# Tuning a minibinder against a NAC domain protein

The starting design is a 71-residue minibinder that lays one strand and one helix against its target, a NAC domain-containing protein from Solanaceae.

Target sequence: MEQKGVSSGFRFHPNDTEGLTFLQKFMAKQEMNDSGFITTNIDVYDSEEEPWKIYSRGVPCGAVDDSLYRYFITKKSSNLGNWKLQGEGKPVYRDSSSSTVVIGCKKKMSYMINNNEELREDDGRYWLMKEYELSNVILHHFDDDRRDYVLCAIKKKLIETCFSEIENVSEEFGAIQV

Starting design: ALEIFVDPGSEEAKRLVERAVRFARANGLSISLVNVGEELKEPVRLSDRYRARPVRRGGRTVAELEEIDEQ

Here is the predicted structure of the unmutated complex.
């Protein structure tokens, strides 16, 4: 079987500004034309489900690797559960090449696994989330019933699989696409 | 970005590239060609309207999508 690993396809990987553009379309009740890559009918926070269950309900953004982000638009929550914020939120600009107009904020989080063992981020099995919210200035442009939504990008990060990564990385430098 | 993996020699790739460009433009996504650049020495046609052009970056070759000029 010749070139299955190089067969044609595409991967949905919006940057920060592109992601917030999709969120704006959602809030404006416009068609997002995302081909269904962004899931809008799942509660990321209030369902209280573990990230692997949430992730499994998302849409794969490519055929090659299960370490890719999957995307959700969900209601914002003040209760983050086991998600822990890493550092401070960062501004997202309207033009990613120009730092002049802030359109939103990006927060990075990691999930603390609550099984019978201590949290083991060093064993290569932890979950990452990026949460994007629009700035208050932009939110005033939308109807009230969708202003409390955010875009969440969730993925699994593998830390120690050097030989596995070497075996399947030659064609996709950074095959994990982090 | 919408990241595109293409096999340049296939009819499948032609349809994919045209669809992917339409999708990216409708959604304000930039386009990135992922698996083509290191092999390219010269531009290769991907579809009727688009080709992959090799570009040097930091000692590596990457591919950029370029629209073919009809004239």
């Amino acid at each position: 079987m010749e070139q299955k690993g190089v067969s044609s396809g595409f991967r949905f990987h919006p940057n920060d500004t592109e992601g917030l553009t999709f969120l704006q379309k959602f809030m404006a009740k416009q068609e997002m034309n995302d081909s269904g890559f962004i899931t809008t009918n799942i509660d990321v926070y209030d369902s209280e489900e573990e990230p692997w269950k949430i992730y499994s309900r998302g849409v794969p953004c490519g055929a090659v690797d299960d370490s890719l982000y999957r995307y959700f638009i969900t209601k914002k929550s003040s209760n983050l559960g086991n998600w822990k914020l890493q550092g401070e939120g960062k501004p997202v600009y309207r033009d990613s090449s120009s730092s002049t107009v802030v359109i939103g904020c990006k927060k990075k989080m990691s999930y603390m696994i609550n099984n019978n063992e201590e949290l083991r981020e060093d064993d290569g099995r932890y979950w990452l989330m990026k949460e994007y919210e629009l700035s208050n200035v932009i939110l005033h442009h939308f109807d009230d019933d969708r202003r409390d939504y955010v875009l969440c990008a969730i993925k699994k990060k593998l830390i120690e699989t050097c030989f596995s990564e070497i075996e399947n990385v030659s064609e996709e430098f950074g095959a994990i696409q982090v | 970005a919408l990241e595109i993996f293409v096999d340049p020699g296939s009819e499948e790739a032609k349809r994919l590239v045209e669809r992917a460009v339409r999708f990216a433009r409708a959604n304000g996504l930039s386009i990135s060609l992922v698996n083509v650049g290191e092999e390219l020495k010269e531009p290769v046609r991907l579809s009727d309207r688009y080709r992959a052009r090799p570009v040097r970056r930091g000692g590596r070759t990457v591919a950029e999508l370029e629209e073919i000029d009809e004239q």

Every structure and binding verdict here is computed, not measured.

The binder's first strand pairs with the target backbone: its A1, E3 and F5 hydrogen-bond to target H13, R11 and G9, respectively. From the binder's first helix, L16 reaches target F10, F23 meets target F12 and F37, and N27 rests on target F22. Just past the helix, binder L29 and S30 engage target E18.

## N27F and N35F

Binder N27 touches target F22 and N33, hydrogen-bonding to the latter's backbone, while binder N35, on the second strand, has no steady target contact. Do two phenylalanines here sacrifice predicted binding strength?

Prediction: Yes, strength is sacrificed, and the starting design stays.

The mutant cannot be placed reliably on the target. Phenylalanine cannot make the asparagine side chain's hydrogen bonds, which may matter, but either swap could be responsible.

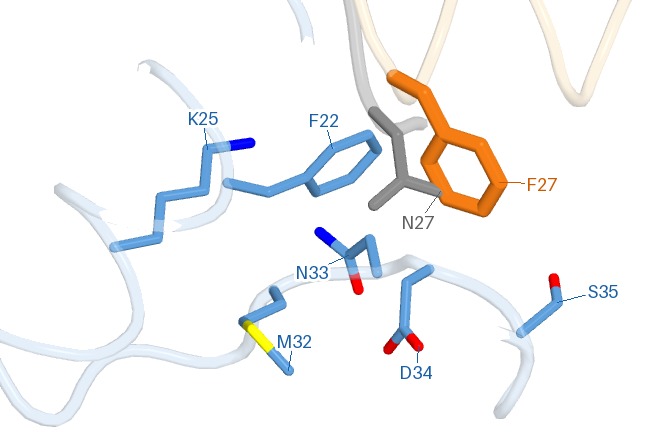
N27F near target F22, K25 and N33, with the old side chain gray, the new one orange and target residues blue. In every panel, a dashed line is a polar contact in that particular model; the discussion ignores those that don't recur across predictions.

## F23Y and T61P

Binder F23 lies against target F12, D34, S35 and F37, whereas binder T61 sits off the interface on the fifth strand. Are tyrosine and proline, respectively, likely to hurt the interaction?

Prediction: Yes, they likely hurt it.

No dependable binding arrangement emerges. Proline lacks a backbone NH and may disrupt its strand, though the pair cannot tell us what tyrosine does alone.

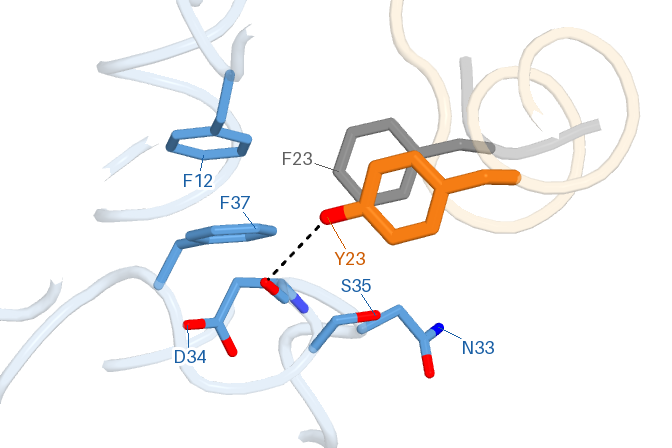
F23Y beside target F12, S35 and F37.

## A1Y

Binder A1 opens the first strand, its backbone hydrogen-bonding to target H13 and E18. Is the A1Y mutant a poorer predicted binder than the best design so far?

Prediction: Yes, a poorer binder.

Its position on the target is uncertain. Tyrosine offers the same backbone groups, so the trouble may be fitting a large ring at the strand's tip.

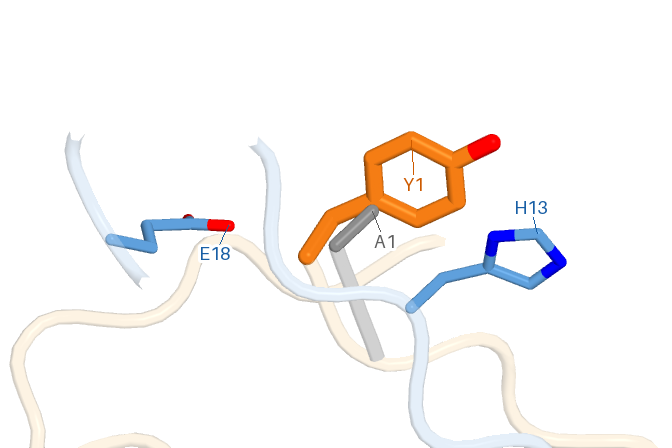
A1Y with target H13 and E18.

## D7T and L29V

Both swaps fall in binder loops. D7 makes a backbone hydrogen bond with target S8, and binder L29 nestles among target F12, P14, E18 and F22. Is the pair expected to make the binder stick better?

Prediction: No, binding stays roughly where it was, and neither swap is kept.

Threonine retains the hydrogen bond, while the shorter valine reaches only target F22. Binder F23 and N27 shed some packing, but binder L2 gains target F12, perhaps offsetting the losses.

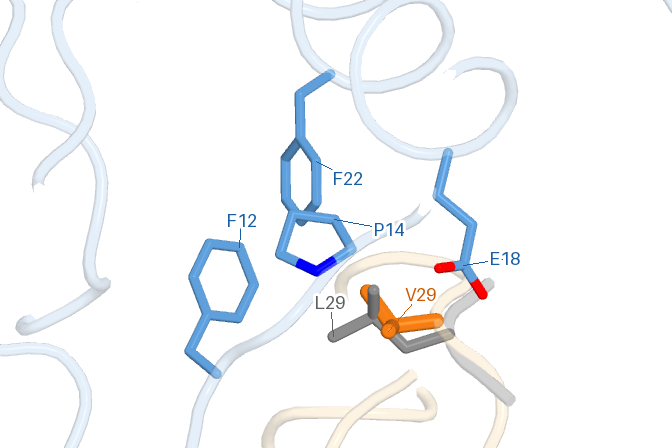
L29V among target F12, P14, E18 and F22.

## F23V

This swap replaces the binder's helix ring that meets target F12, D34, S35 and F37 with a small branched group. Does F23V sacrifice modelled binding strength?

Prediction: Yes, strength drops.

There is no trustworthy complex to inspect. Valine is probably too short to span this aromatic patch, and it is also less comfortable in a helix.

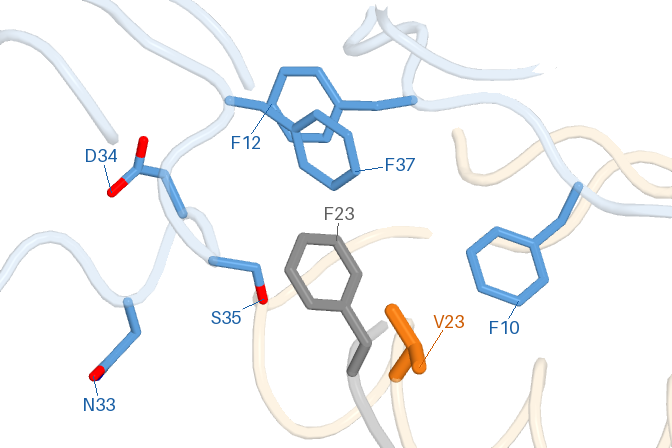
F23V near target F10, F12 and F37.

## G58N

Binder G58 lies in a loop with no lasting hold on the target. Is asparagine there likely to hurt the interaction?

Prediction: No, the interaction probably stays the same, and glycine remains.

Asparagine finds no steady partner either, as fits a position outside the interface.

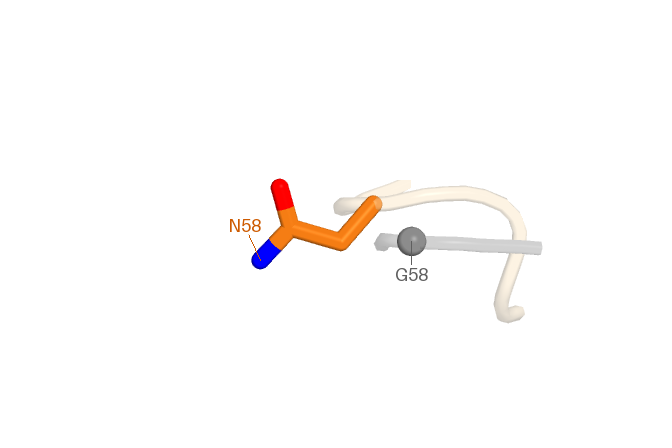
G58N, with the old binder laid onto the new pose and no target residue close enough to draw.

## A20G

Binder A20, in the first helix, only grazes target F10, and glycine removes its methyl group. Is the A20G mutant a poorer predicted binder than the best design so far?

Prediction: No, it is a far better binder, and A20G is carried forward.

Glycine also hardly meets target F10, but binder I4 and F5 now both press against that ring. Binder E3, L16 and F23 lose packing with target H13, S8 and D34, respectively. Glycine usually destabilizes a helix, yet here the missing methyl may let the target's ring settle against the binder's strand.

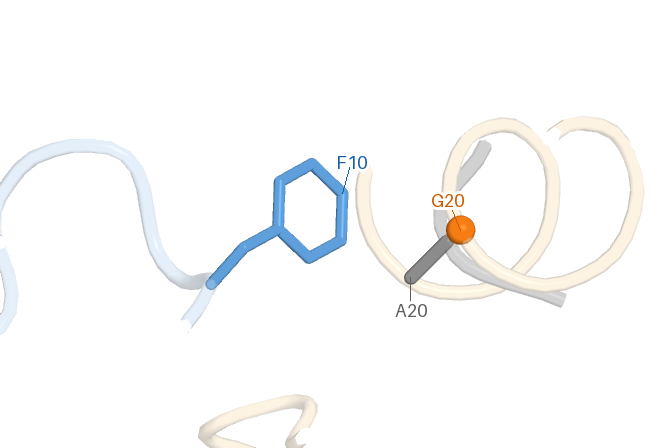
A20G next to target F10.

## L2Y and L29Y

Binder L2 touches target F10 from the first strand, and binder L29 fills the space by target F12, P14, E18 and F22. Are two tyrosines expected to make the binder stick better?

Prediction: No, they make binding far worse.

The mutant finds no convincing fit. Larger, more polar rings may overfill spaces that suit leucine, though the two effects cannot be separated.

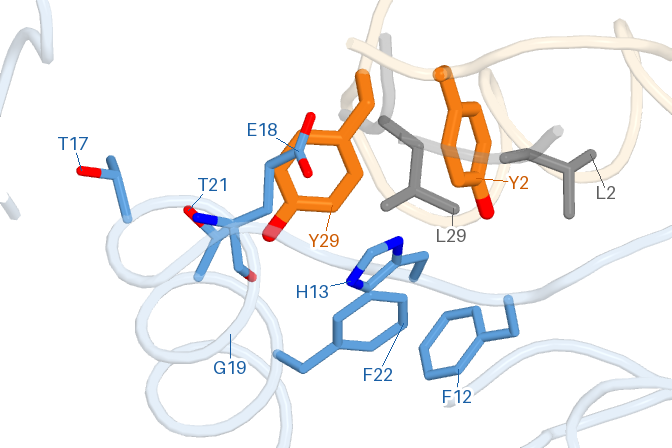
L29Y and L2Y laid onto the earlier design's pose, near target F12, H13, E18 and F22.

## I4F and G20K

Binder I4, on the first strand, leans on target F10, which binder G20 just brushes. Does enlarging them to phenylalanine and lysine sacrifice predicted strength?

Prediction: Yes, a great deal of it.

The new contacts cannot be read with confidence. Both swaps add bulk around the same target ring, so crowding by either is plausible.

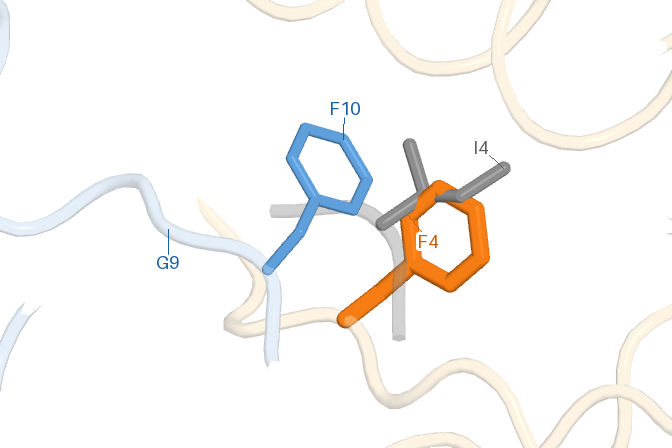
I4F beside target G9 and F10.

## E3Q

Binder E3 pairs backbones with target R11, lies against it and forms a salt bridge with it. Is glutamine likely to hurt the interaction?

Prediction: Yes, it likely hurts it badly.

The binder no longer has a well-defined placement. Glutamine is about the size of glutamate but neutral, which points to the lost salt bridge as the cause.

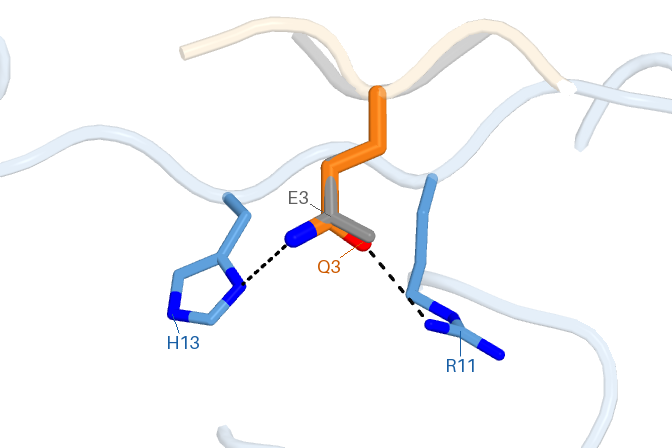
E3Q with target R11 and H13.

## L16A

In the best design so far, binder L16 reaches from the helix to target F10. Is the L16A mutant a poorer predicted binder?

Prediction: Yes, a far poorer one.

Alanine touches target G9 instead. Binder F23 regains target D34, and binder N27 hydrogen-bonds to the backbone of target N33, but these gains apparently cannot replace leucine's hydrophobic cover over target F10.

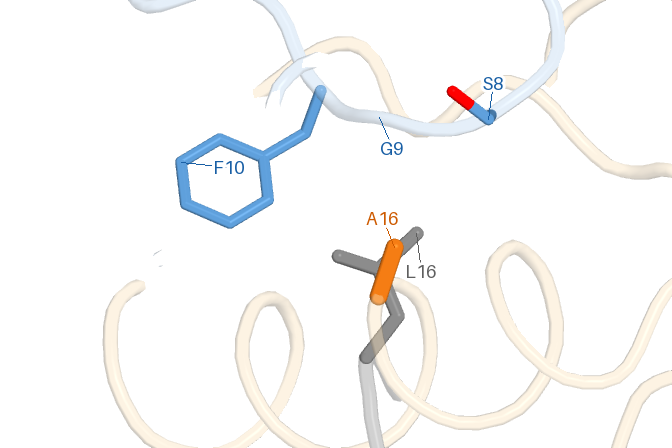
L16A near target S8, G9 and F10.

## E11P and F23Y

Binder E11 is a loop residue without a steady target partner, while binder F23 now touches target F12, N33 and F37. Are proline and tyrosine, respectively, expected to make the binder stick better?

Prediction: Yes, binding improves, and both swaps join A20G in the best design so far.

Tyrosine keeps target F12 and F37 and adds a hydrogen bond to the backbone of target S35. Proline makes no steady contact but may stiffen its loop, so either swap could contribute. The earlier loss with F23Y may reflect its companion T61P, or the alanine then at binder position 20.

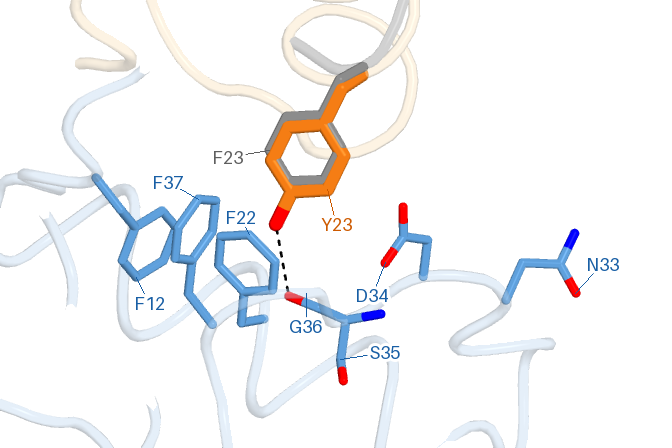
F23Y among target F12, F22, S35 and F37.

## E3L and A26D

Binder E3 holds the salt bridge to target R11, and binder A26, late in the helix, makes a backbone hydrogen bond to target K25. Do leucine and aspartate sacrifice computed binding strength?

Prediction: Yes, strength falls sharply.

The modelled complex is unreliable. Leucine removes the charge, echoing E3Q, and aspartate is a poor helix former that may add to the damage.

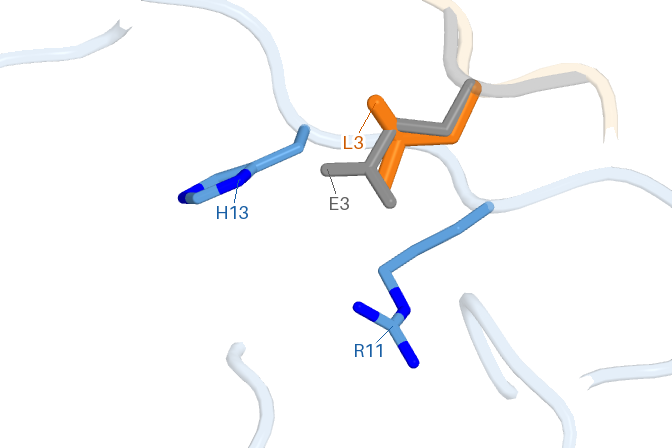
E3L laid onto the earlier design's pose, beside target R11 and H13.

## G20A and A26E

Both swaps sit in the binder's helix, where glycine skims target F10 and the alanine's backbone bonds to target K25. Are they likely to hurt the interaction?

Prediction: Yes, they likely hurt it severely.

No clear binding mode survives. Undoing A20G could be enough to explain this, so the effect of glutamate near the target's lysine remains unknown.

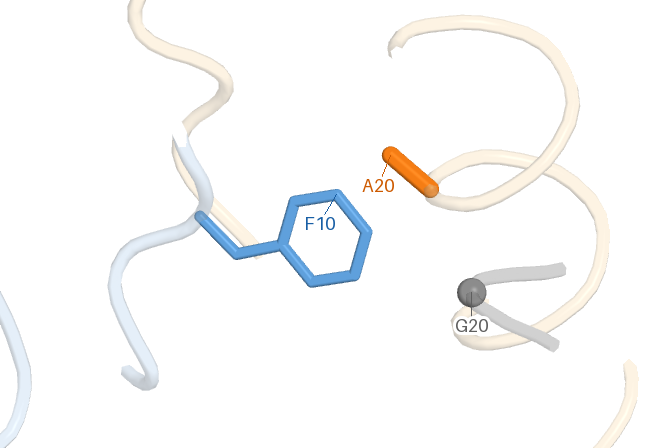
G20A next to target F10.

## E38P

Binder E38 occupies a loop and makes no consistent target contact. Is the E38P mutant a poorer predicted binder than the best design so far?

Prediction: No, an equivalent binder, and the swap is not kept.

Proline has no consistent contact either. Nearby binder V36 picks up target V6, with no evident benefit.

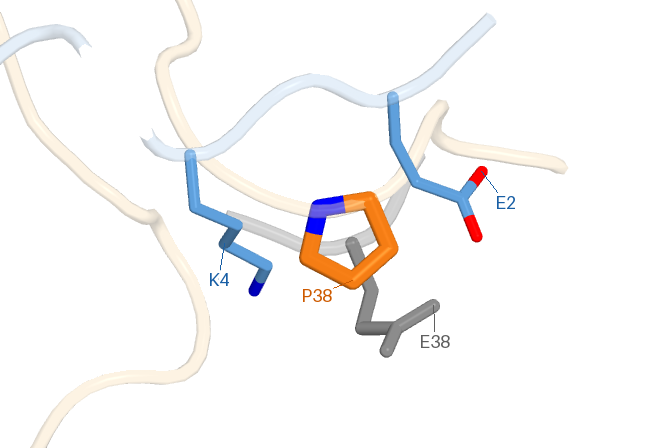
E38P with target E2 and K4.

## V62M

Binder V62 is on the fifth strand, outside the interface. Is methionine expected to make the binder stick better?

Prediction: No, binding stays about level, so valine stays.

The longer side chain still does not engage the target, and a new contact between binder V36 and target V6 again seems to count for little.

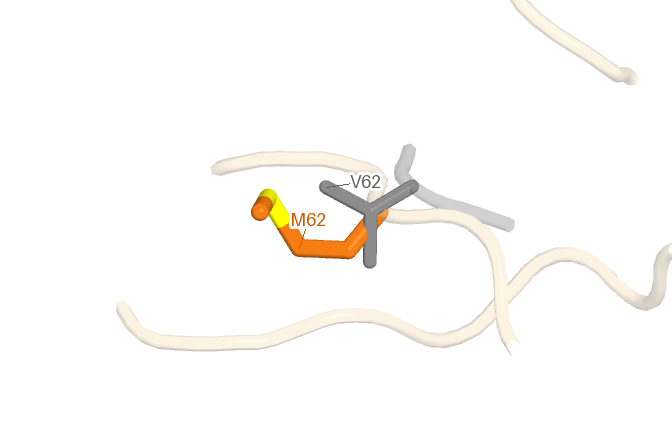
V62M, with no target residue near enough to show.

## L2V and V36L

Binder L2 rests on target F10, and binder V36 touches target S7 from a loop. Does shortening the first and lengthening the second sacrifice predicted strength?

Prediction: Yes, the loss is large.

Where this mutant sits is unclear. Valine may fall short of target F10, although the loop swap could also be at fault.

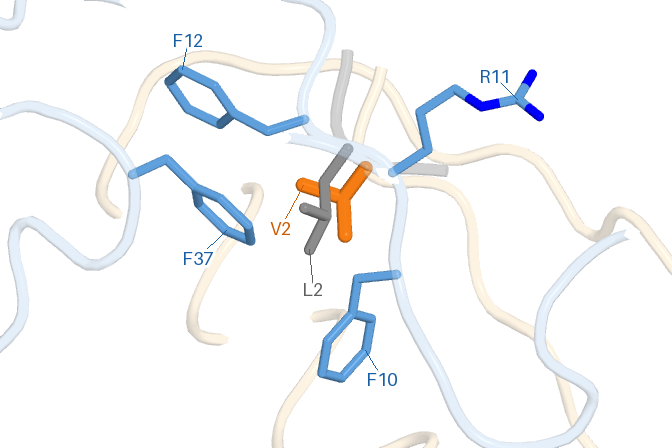
L2V laid onto the earlier design's pose, near target F10, R11, F12 and F37.

## A63L

Binder A63, also on the fifth strand, has no regular target contact. Is the bulkier leucine likely to hurt the interaction?

Prediction: No, it probably stays the same, and the swap is left behind.

Leucine remains off the interface, which likely explains the tolerance. Binder V36 once more gains target V6.

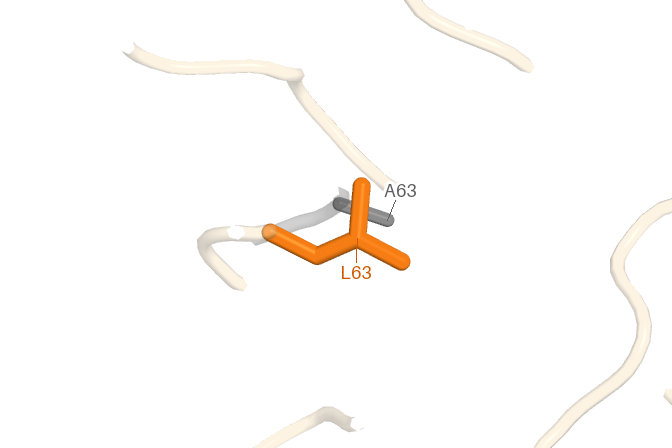
A63L, with no target residue within drawing distance.

## The design with E11P, A20G and F23Y

The best design overall carries these three swaps. It is predicted to bind far better than the start, and its modelled interface is confident.

Final design: ALEIFVDPGSPEAKRLVERGVRYARANGLSISLVNVGEELKEPVRLSDRYRARPVRRGGRTVAELEEIDEQ

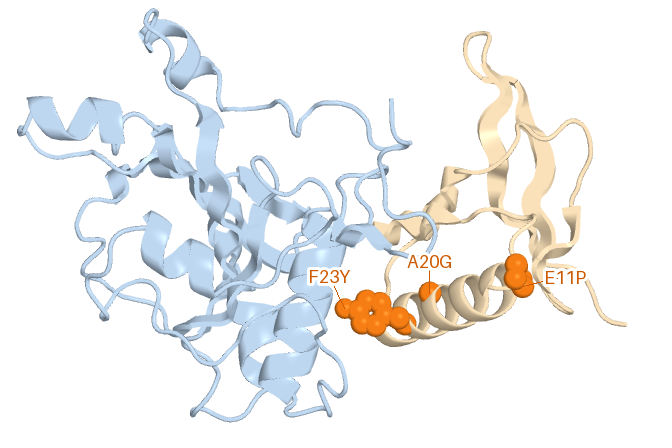
The final complex, with the target pale blue, the binder pale orange and side chains that differ from the start as orange spheres.

## What this target wants

The predictions favor a binder strand that pairs with target G9, R11 and H13. On that strand they prefer small alanine to tyrosine at position 1, and negatively charged glutamate at position 3 to meet target R11.

They also favor a snug hydrophobic pocket for target F10. Binder L2, I4, F5, L16 and R19 surround the ring, while G20 appears to leave it room. Size has to be judged by position: trimming binder residue 20 helps greatly, whereas trimming residue 16 costs dearly.

Farther along the binder, position 23 favors an aromatic ring against target F12 and F37, with tyrosine also able to bond to the backbone of target S35. Binder A26 and N27 hydrogen-bond to target K25, and binder S30 to target E18. A modest aliphatic side chain at binder position 29 covers target F22.

The predictions argue against neutralizing binder E3 or shrinking L16 or F23. Less certainly, because the swaps come in pairs, they disfavor resizing binder L2, adding bulk at 4, 20, 27 or 29, placing an acid at 26, or putting proline in the fifth strand. Single swaps off the interface leave predicted binding about where it was.